Researcher: A glutamate on a target helix sits among two arginines and a tyrosine of the starting antibody Fv. The target is a DUF4469 domain-containing protein from Parabacteroides goldsteinii.

Target sequence: MIDVIINGTNEEMPTVTTLYDVFTKTTNAKLTPGNTLNGKGNRVKIAGSEDKEVGFFFIDATDETKVVAVPETAISRNEPSNFAFIIPALPNGNYYLEIATQYGGQSTKILKEVRRSRFPYLLQVGSGGSDRPEIE

Starting design: VH: EVQLVESGGGLVQPGGSLRLSCAASGFTFSDSFMSWVRQAPGKGPEWVANIDDYRGITHYVDSVKGRFTISRDNAKNSLYLQMNSLRAEDTAVYYCARLSRRRLALDYWGQGTLVTVSS VL: DIQMTQSPSSLSASVGDRVTVTCRASEFILFDLNWYQQKPGKAPKVLIYAATALQSGVPSRFSGSGSGTDFTLTISSLQPEDFATYYCQQGYFDLFTFGQGTKLEIK

In silico complex, binder last:
Amino acid sequence: MIDVIINGTNEEMPTVTTLYDVFTKTTNAKLTPGNTLNGKGNRVKIAGSEDKEVGFFFIDATDETKVVAVPETAISRNEPSNFAFIIPALPNGNYYLEIATQYGGQSTKILKEVRRSRFPYLLQVGSGGSDRPEIE
Amino acid sequence: EVQLVESGGGLVQPGGSLRLSCAASGFTFSDSFMSWVRQAPGKGPEWVANIDDYRGITHYVDSVKGRFTISRDNAKNSLYLQMNSLRAEDTAVYYCARLSRRRLALDYWGQGTLVTVSS
Amino acid sequence: DIQMTQSPSSLSASVGDRVTVTCRASEFILFDLNWYQQKPGKAPKVLIYAATALQSGVPSRFSGSGSGTDFTLTISSLQPEDFATYYCQQGYFDLFTFGQGTKLEIK
Repeated sequence: MIDVIINGTNEEMPTVTTLYDVFTKTTNAKLTPGNTLNGKGNRVKIAGSEDKEVGFFFIDATDETKVVAVPETAISRNEPSNFAFIIPALPNGNYYLEIATQYGGQSTKILKEVRRSRFPYLLQVGSGGSDRPEIE
Repeated sequence: EVQLVESGGGLVQPGGSLRLSCAASGFTFSDSFMSWVRQAPGKGPEWVANIDDYRGITHYVDSVKGRFTISRDNAKNSLYLQMNSLRAEDTAVYYCARLSRRRLALDYWGQGTLVTVSS
Repeated sequence: DIQMTQSPSSLSASVGDRVTVTCRASEFILFDLNWYQQKPGKAPKVLIYAATALQSGVPSRFSGSGSGTDFTLTISSLQPEDFATYYCQQGYFDLFTFGQGTKLEIK
């Protein structure tokens, strides 16, 4: 078989398609710190070398220099098409979720470079007040 | 083997300037977030500044804002701290450290370089 | 600013003792808490990250617990090489704060 398939791109990006906030039972809209976020997508498995910054990252929508990482120990499900993790402590406000991974799609080997993509919907913590959980 | 080696410390008068350097090896420096942490004699560590891997985004502790500038040169695997308008309270051992955001930790530290600010 | 308060400030114990050090954050940080060990003349070394996870190469006698604002480092059976100063640290929004430290001395 000598057919050569020429792809328009040699790199396939991770894509988060759906985020479900378990506590509020809402889709693509809300985050509840300390509770579970379920996600779906394509190539959303987190994999990478020890020295690469792979994972899930919340970026403050009003100041994108403010980033909160989801630590690897908070990820309870890590599969090519879906994931679950505990949402970190986040002040009230709006956030983007970014995924960063070296997962290549169909093999046990990892990509050389980290692939990143941002979920396009803003995600809200709180209702505009100080709804951040207080534990004391 | 991850190695971080600081240099450029020394004695300087108040109001003076110093530039610290950190040579990195054993990891992909351009993919890493980096930090400066200082420790005054007999005190605990104090985080000073960090810089990310892609956007050059920097954060500083309030006490050094406007006086210190963190920067990096990925081609030379080097991290820098430009320190201006130095004060006696800036006297400390300065450490270069690698930030692992996936672990939320400063996972490798150099051995430090001493900065002394004294008349 | 998030303040980290450690207690006790110093502690003496014998080889084989179970030792506990605490850290309290001024704000809710959930699990964004690390523990570091620093021996005299050396840089700090991370022991525990994300409140409970043991860094590779750290002996299993070290453990971390807690979430929210109150955290504990435990050494289950103290060894002579464990005398050091221990620091907790949080890294919320990439703005890091260390506790003042707990100096552990071996009797």

How should I read each step?

Modeller: All structures and binding outcomes are computational estimates, not measurements. HC and LC mark the antibody's heavy and light chains, and unlabelled residues are the target's. Numbering is sequential along each chain.

Researcher: The first step is HC Thr28 to Gln, HC Arg102 to Trp and LC Asp94 to Val.

Modeller: HC Thr28 hydrogen-bonds to Asp51, and LC Asp94 grazes Val67. HC Arg102 forms a salt bridge with that glutamate, Glu72, and hydrogen-bonds to the backbone of Ser49 and Lys52. Computed binding goes down sharply, and no reliable pose emerges. Losing a positive charge at an acidic patch is one plausible cause.

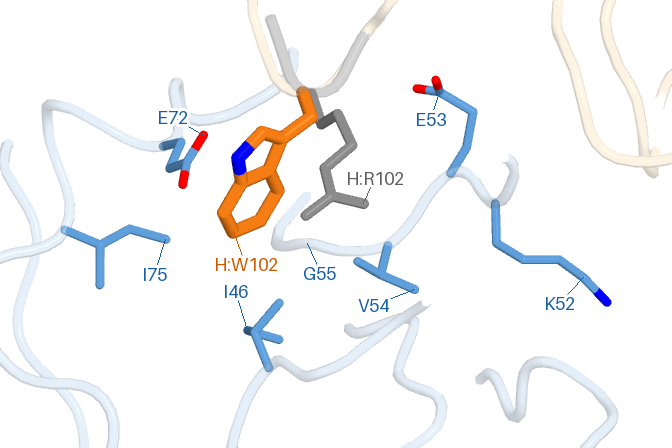
HC Arg102 to Trp near Lys52, Glu53 and Glu72, with the old side chain gray, the new one orange and target residues blue. These views use one predicted model apiece and draw its polar contacts as dashes; the description keeps to bonds found in a majority of the models.

Researcher: What about HC Thr28 to Ser with HC Arg102 to Ala?

Modeller: The same contacts, including Asp51 and Glu72, are involved. Predicted binding is far weaker, with the antibody's placement uncertain. Serine keeps a hydroxyl while alanine loses both reach and charge, so the alanine is the likelier cause.

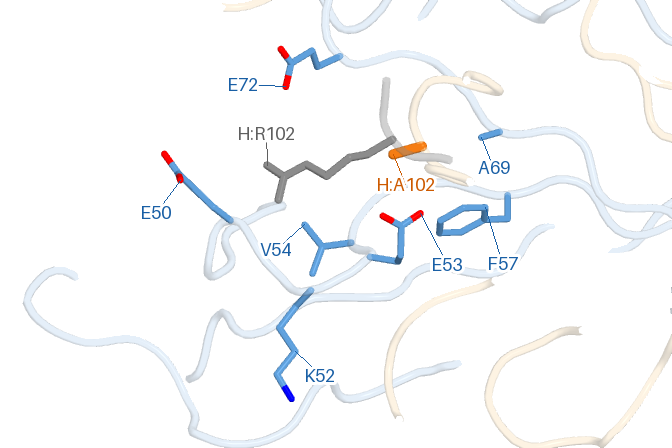
HC Arg102 to Ala near Glu50, Glu53 and Glu72.

Researcher: And LC Phe28 to Tyr with LC Phe31 to Leu?

Modeller: LC Phe28 rests on Ala89, and LC Phe31 against Pro71, Ala74, Ile86 and Pro88. The modelled interface deteriorates. LC Tyr28 shifts to Pro133 and LC Tyr49 picks up Thr73, but LC Leu31 holds no lasting contact. Leucine may be too short for that hydrophobic patch.

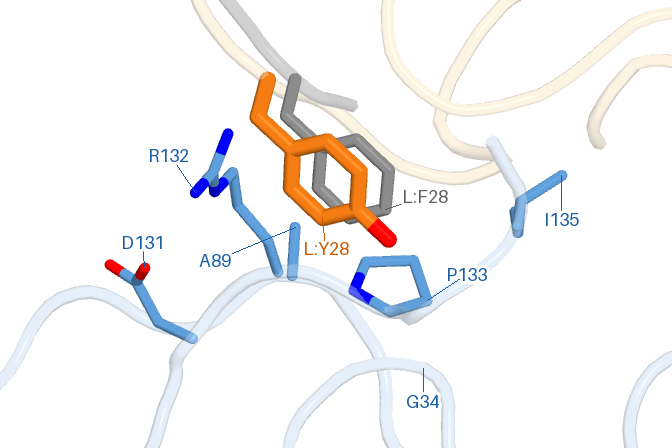
LC Phe28 to Tyr near Ala89 and Pro133.

Researcher: Next comes HC Arg101 to Ser with LC Ala53 to Ile.

Modeller: HC Arg101 lies against Val67 and hydrogen-bonds through its backbone to Glu53, while LC Ala53 brushes Thr73. The pair is predicted to weaken binding greatly, leaving no dependable pose. Lost arginine packing or crowding by isoleucine could be responsible.

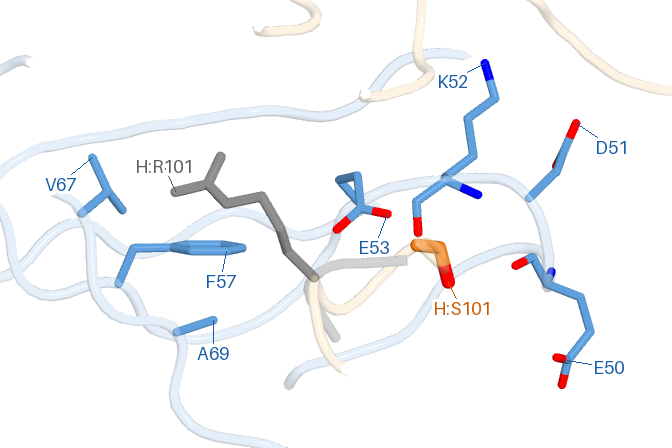
HC Arg101 to Ser, laid onto the earlier pose, near Glu53 and Val67.

Researcher: How do LC Phe28 to Asp and LC Phe93 to Arg fare?

Modeller: LC Phe28 touches Ala89, and LC Phe93 nestles among Lys66, Val67, Val68, Pro91 and Tyr95. Computed binding drops steeply, and the new contacts cannot be trusted. Charged groups probably suit these largely nonpolar surfaces poorly.

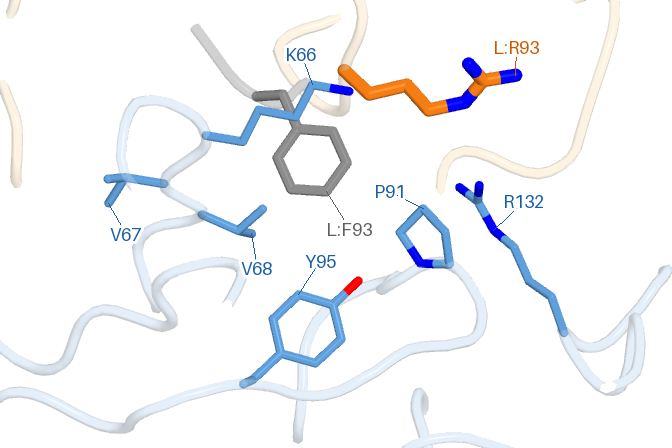
LC Phe93 to Arg, laid onto the earlier pose, near Val68, Pro91 and Tyr95.

Researcher: Take LC Phe28 to Gly with LC Ile29 to Leu.

Modeller: Both meet Ala89, the isoleucine only faintly. The modelled interface deteriorates severely, with no settled pose. Glycine removes the ring, and either mutation might alter the shape of CDR-L1.

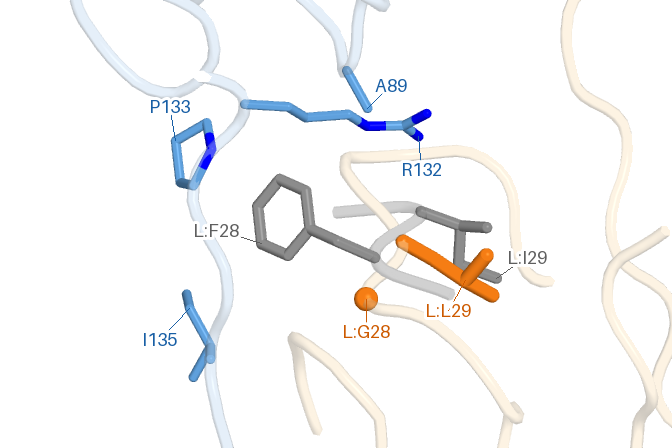
LC Phe28 to Gly and LC Ile29 to Leu, laid onto the earlier pose, near Ala89.

Researcher: What happens with HC Tyr54 to Arg and LC Tyr92 to Leu?

Modeller: HC Tyr54 leans on Arg116, and LC Tyr92 on Ala89, Pro91 and Arg132. Predicted binding is stronger, making this the best design so far. LC Leu92 keeps Pro91, and HC Arg54 lies against Arg116 despite their like charges. HC Arg102 gains Val54 and the Glu50 backbone but loses its bond to Glu53. The mutated residues' contacts don't explain the gain; a small resettling of CDR-H3 might.

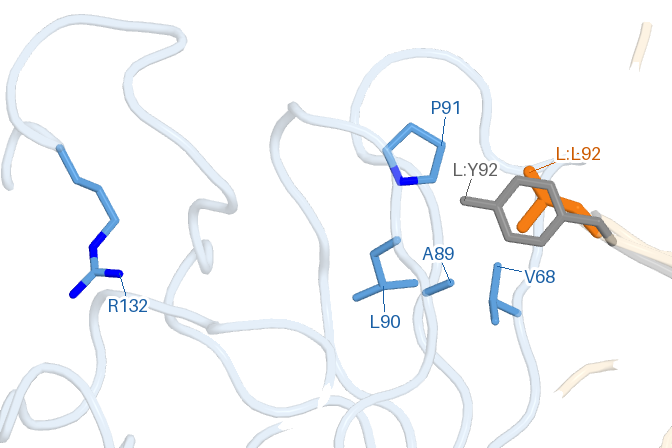
LC Tyr92 to Leu near Ala89, Pro91 and Arg132.

Researcher: From there, consider HC Arg101 to Lys, HC Leu104 to Phe and LC Phe31 to Gln.

Modeller: HC Arg101 now touches Glu53, Phe57 and Val67. HC Leu104 covers Ala69 and Pro71, adjoining the patch under LC Phe31. Computed binding goes far down, without a credible pose. A polar glutamine on that patch is a reasonable suspect, though any of the three could contribute.

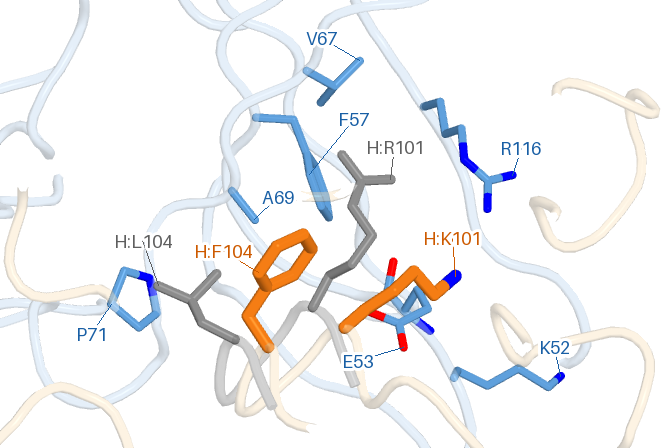
HC Arg101 to Lys and HC Leu104 to Phe, laid onto the earlier pose, near Phe57, Ala69 and Pro71.

Researcher: And HC Arg102 to Gln with LC Phe93 to Tyr?

Modeller: The arginine links Glu72 to the backbone of Ser49, Glu50 and Lys52, while the phenylalanine covers Lys66 through Val68 and Pro91. Predicted binding is much weaker. LC Tyr93 adds hydrogen bonds to Asp60 and Tyr95. HC Gln102 bonds to Glu53 and Val54 but cannot form the salt bridge, which probably outweighs those additions.

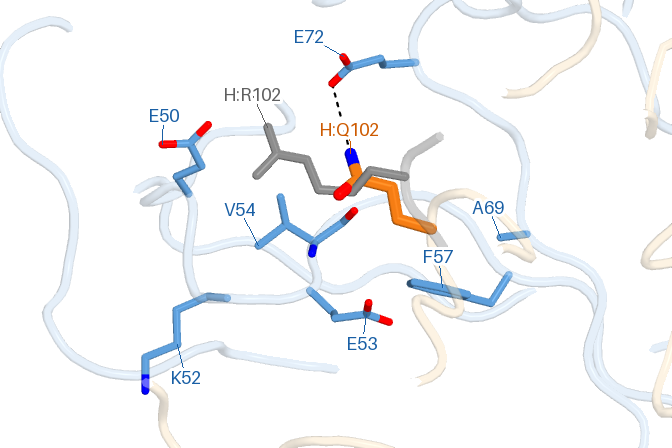
HC Arg102 to Gln near Glu53, Val54 and Glu72.

Researcher: What of HC His59 to Asn with LC Leu30 to Phe?

Modeller: HC His59 touches Thr65 and hydrogen-bonds to its backbone, and LC Leu30 sits on Gly34 and Pro88. This step is predicted to weaken binding substantially. HC Asn59 scarcely reaches Thr65. LC Phe30 meets Pro33, Gly34 and Ala89, while LC Phe28 loses Ala89. The missing hydrogen bond and competition between the rings may both matter.

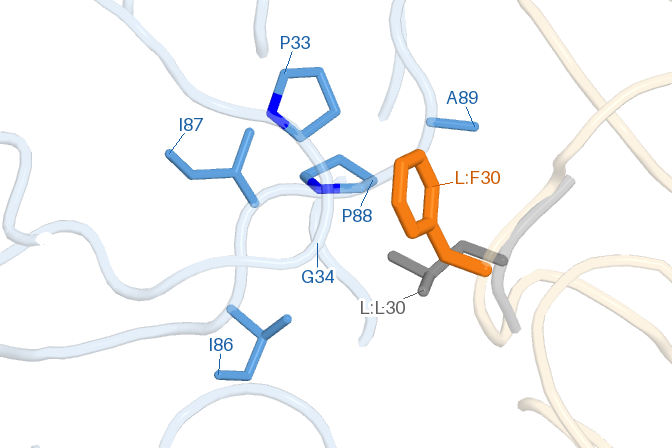
LC Leu30 to Phe near Pro33, Gly34 and Ala89.

Researcher: Then HC Arg102 to Ile with LC Phe28 to Val?

Modeller: The arginine spans Glu72 and the loop around Glu50, and the ring contacts Ala89. The modelled interface deteriorates markedly. HC Ile102 touches Val54 and Glu72 without polar bonds, and LC Val28 only skims Ala89. Nonpolar bulk seems a poor substitute for arginine's charge and hydrogen bonds.

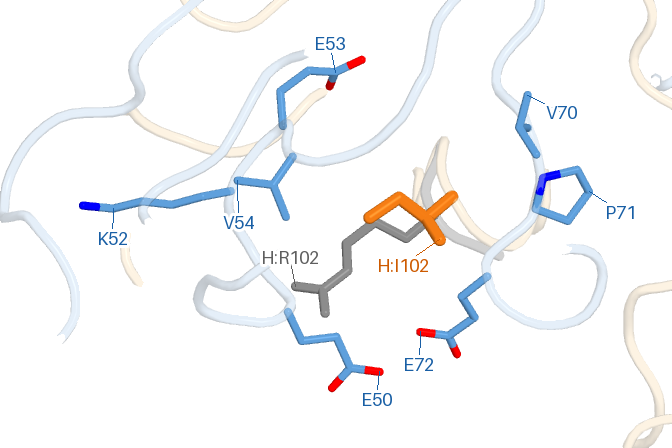
HC Arg102 to Ile near Val54 and Glu72.

Researcher: How about HC Thr28 to Val with LC Phe31 to Leu?

Modeller: The threonine bonds to Asp51, and the phenylalanine covers Pro71, Ala74, Ile86 and Pro88. Computed binding falls a long way. HC Val28 loses the hydrogen bonding, and LC Leu31 again finds no stable partner. The missing hydroxyl and the missing ring could each carry a cost.

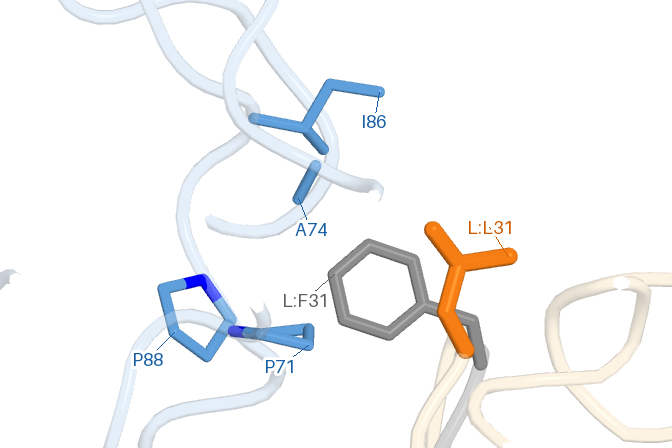
LC Phe31 to Leu near Pro71, Ala74, Ile86 and Pro88.

Researcher: Next is HC Asp53 to Asn with HC Arg54 to Tyr.

Modeller: HC Asp53, originally salt-bridged to Arg116, now hardly meets it, while HC Arg54 lies against it. The modelled interface improves, and this becomes the best design so far. The restored HC Tyr54 rests on Arg116, and HC Asn53 has no persistent contact. Relief of charge repulsion is a likely reason, although the asparagine's share is unknown.

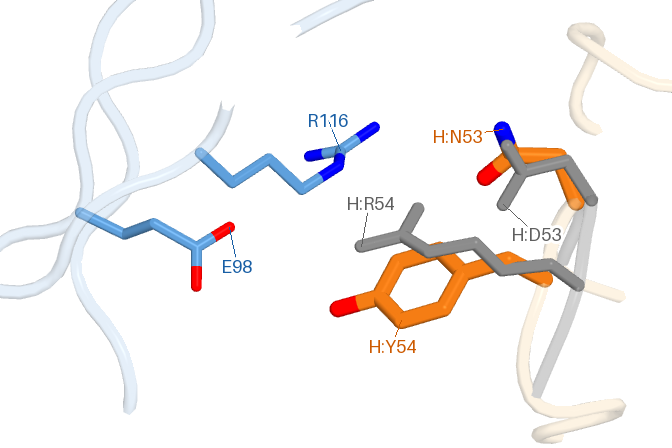
HC Arg54 to Tyr and HC Asp53 to Asn near Glu98 and Arg116.

Researcher: On that design, what do HC Asp31 to Gly and LC Leu30 to Ile do?

Modeller: HC Asp31 forms a salt bridge with Lys52, and LC Leu30 contacts Gly34 and Pro88. Predicted binding is weaker. HC Gly31 only grazes the target. LC Ile30 adds Pro33 and Ala89, but LC Phe28 loses Ala89. The extra packing probably fails to repay the lost salt bridge.

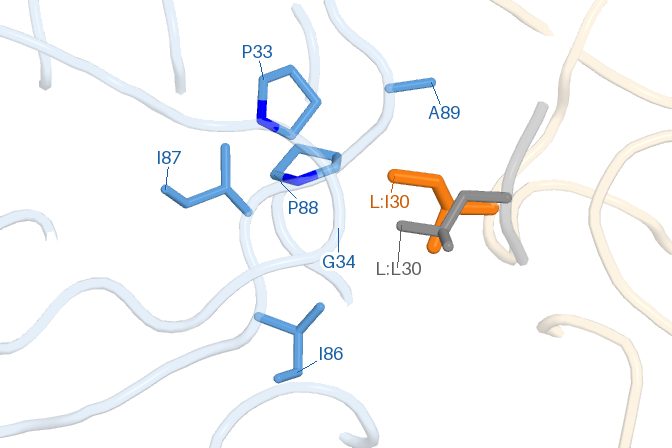
LC Leu30 to Ile near Pro33, Gly34, Pro88 and Ala89.

Researcher: And HC Leu99 to His, LC Phe28 to Tyr and LC Phe93 to Tyr?

Modeller: HC Leu99 brushes Glu53, LC Phe28 touches Ala89, and LC Phe93 covers Lys66 through Val68 and Pro91. Computed binding goes down. HC His99 stays marginal, LC Tyr28 adds Pro133, and LC Tyr93 bonds to Asp60 and Tyr95 but loses Val67. HC Phe33 also leaves Glu53. Burying polar groups may cost more than the new bonds return.

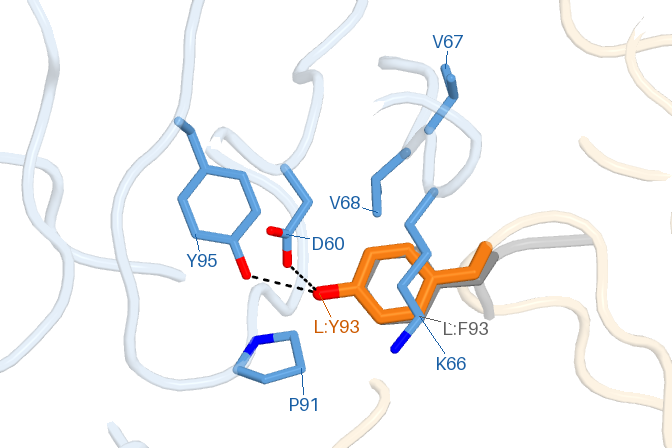
LC Phe93 to Tyr near Asp60, Val67 and Tyr95.

Researcher: What about HC Thr28 to Ser, HC Phe33 to Val and HC Ala105 to Pro?

Modeller: HC Thr28 bonds to Asp51, HC Phe33 touches Glu53, and HC Ala105 has no regular partner. Together the mutations are predicted to strengthen binding, and all are kept. HC Ser28 retains just the backbone hydrogen bond, and neither HC Val33 nor HC Pro105 holds a contact, though HC Arg103 gains packing against Glu72. The contacts offer no clear explanation; proline might stiffen CDR-H3. Serine's presence here also suggests that HC Ala102 caused the second step's loss.

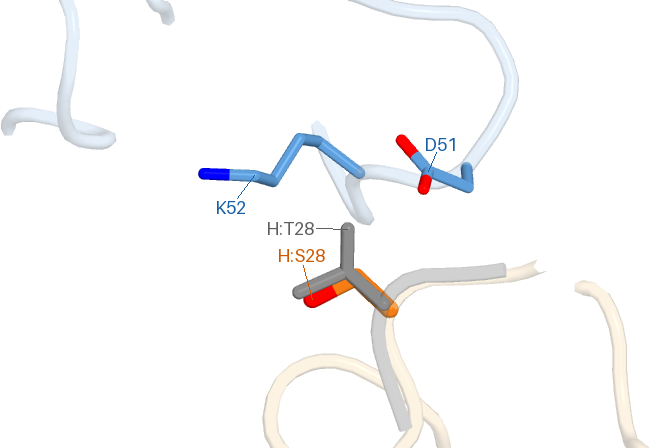
HC Thr28 to Ser near Asp51 and Lys52.

Researcher: Which design comes out best overall?

Modeller: The one carrying HC Ser28, HC Val33, HC Asn53, HC Pro105 and LC Leu92. Its predicted binding is far stronger than the starting design's, and its interface is modelled with confidence.

Final design: VH: EVQLVESGGGLVQPGGSLRLSCAASGFSFSDSVMSWVRQAPGKGPEWVANIDNYRGITHYVDSVKGRFTISRDNAKNSLYLQMNSLRAEDTAVYYCARLSRRRLPLDYWGQGTLVTVSS VL: DIQMTQSPSSLSASVGDRVTVTCRASEFILFDLNWYQQKPGKAPKVLIYAATALQSGVPSRFSGSGSGTDFTLTISSLQPEDFATYYCQQGLFDLFTFGQGTKLEIK

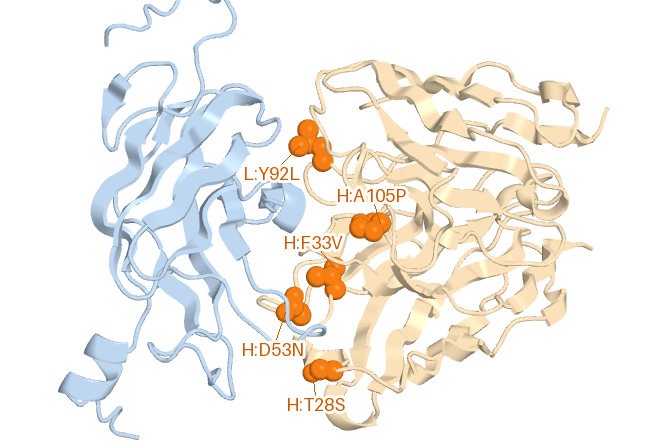
The final complex, with the target pale blue, the binder pale orange and side chains that differ from the start as orange spheres.

Researcher: So what does this target want from a binder?

Modeller: Mutations always come in groups here, so individual preferences are inferences. The predictions most consistently favor HC Arg102, whose long, positive side chain links Glu72 to the backbone around Ser49 and Glu50. Every variant with Trp, Ala, Gln or Ile there has much weaker computed binding. Beside it, HC Arg103 also pairs with Glu72, HC Arg101 lies across Glu53 and Phe57, and HC Leu104 covers Pro71.

On the nonpolar surfaces, the predictions favor LC Phe31 between Pro71 and Pro88, LC Phe93 by Val68 and Pro91, and LC Phe28 on Ala89, with LC Leu30 and LC Leu92 alongside. At the edges, they favor HC Asp31 for Lys52, HC His59 for Thr65, HC Tyr54 against Arg116, and a small hydroxyl residue at HC position 28 near Asp51.

They argue against removing the CDR-H3 arginines, shrinking the light-chain rings or making them more polar, and giving up a salt bridge or hydrogen bond for extra packing alone.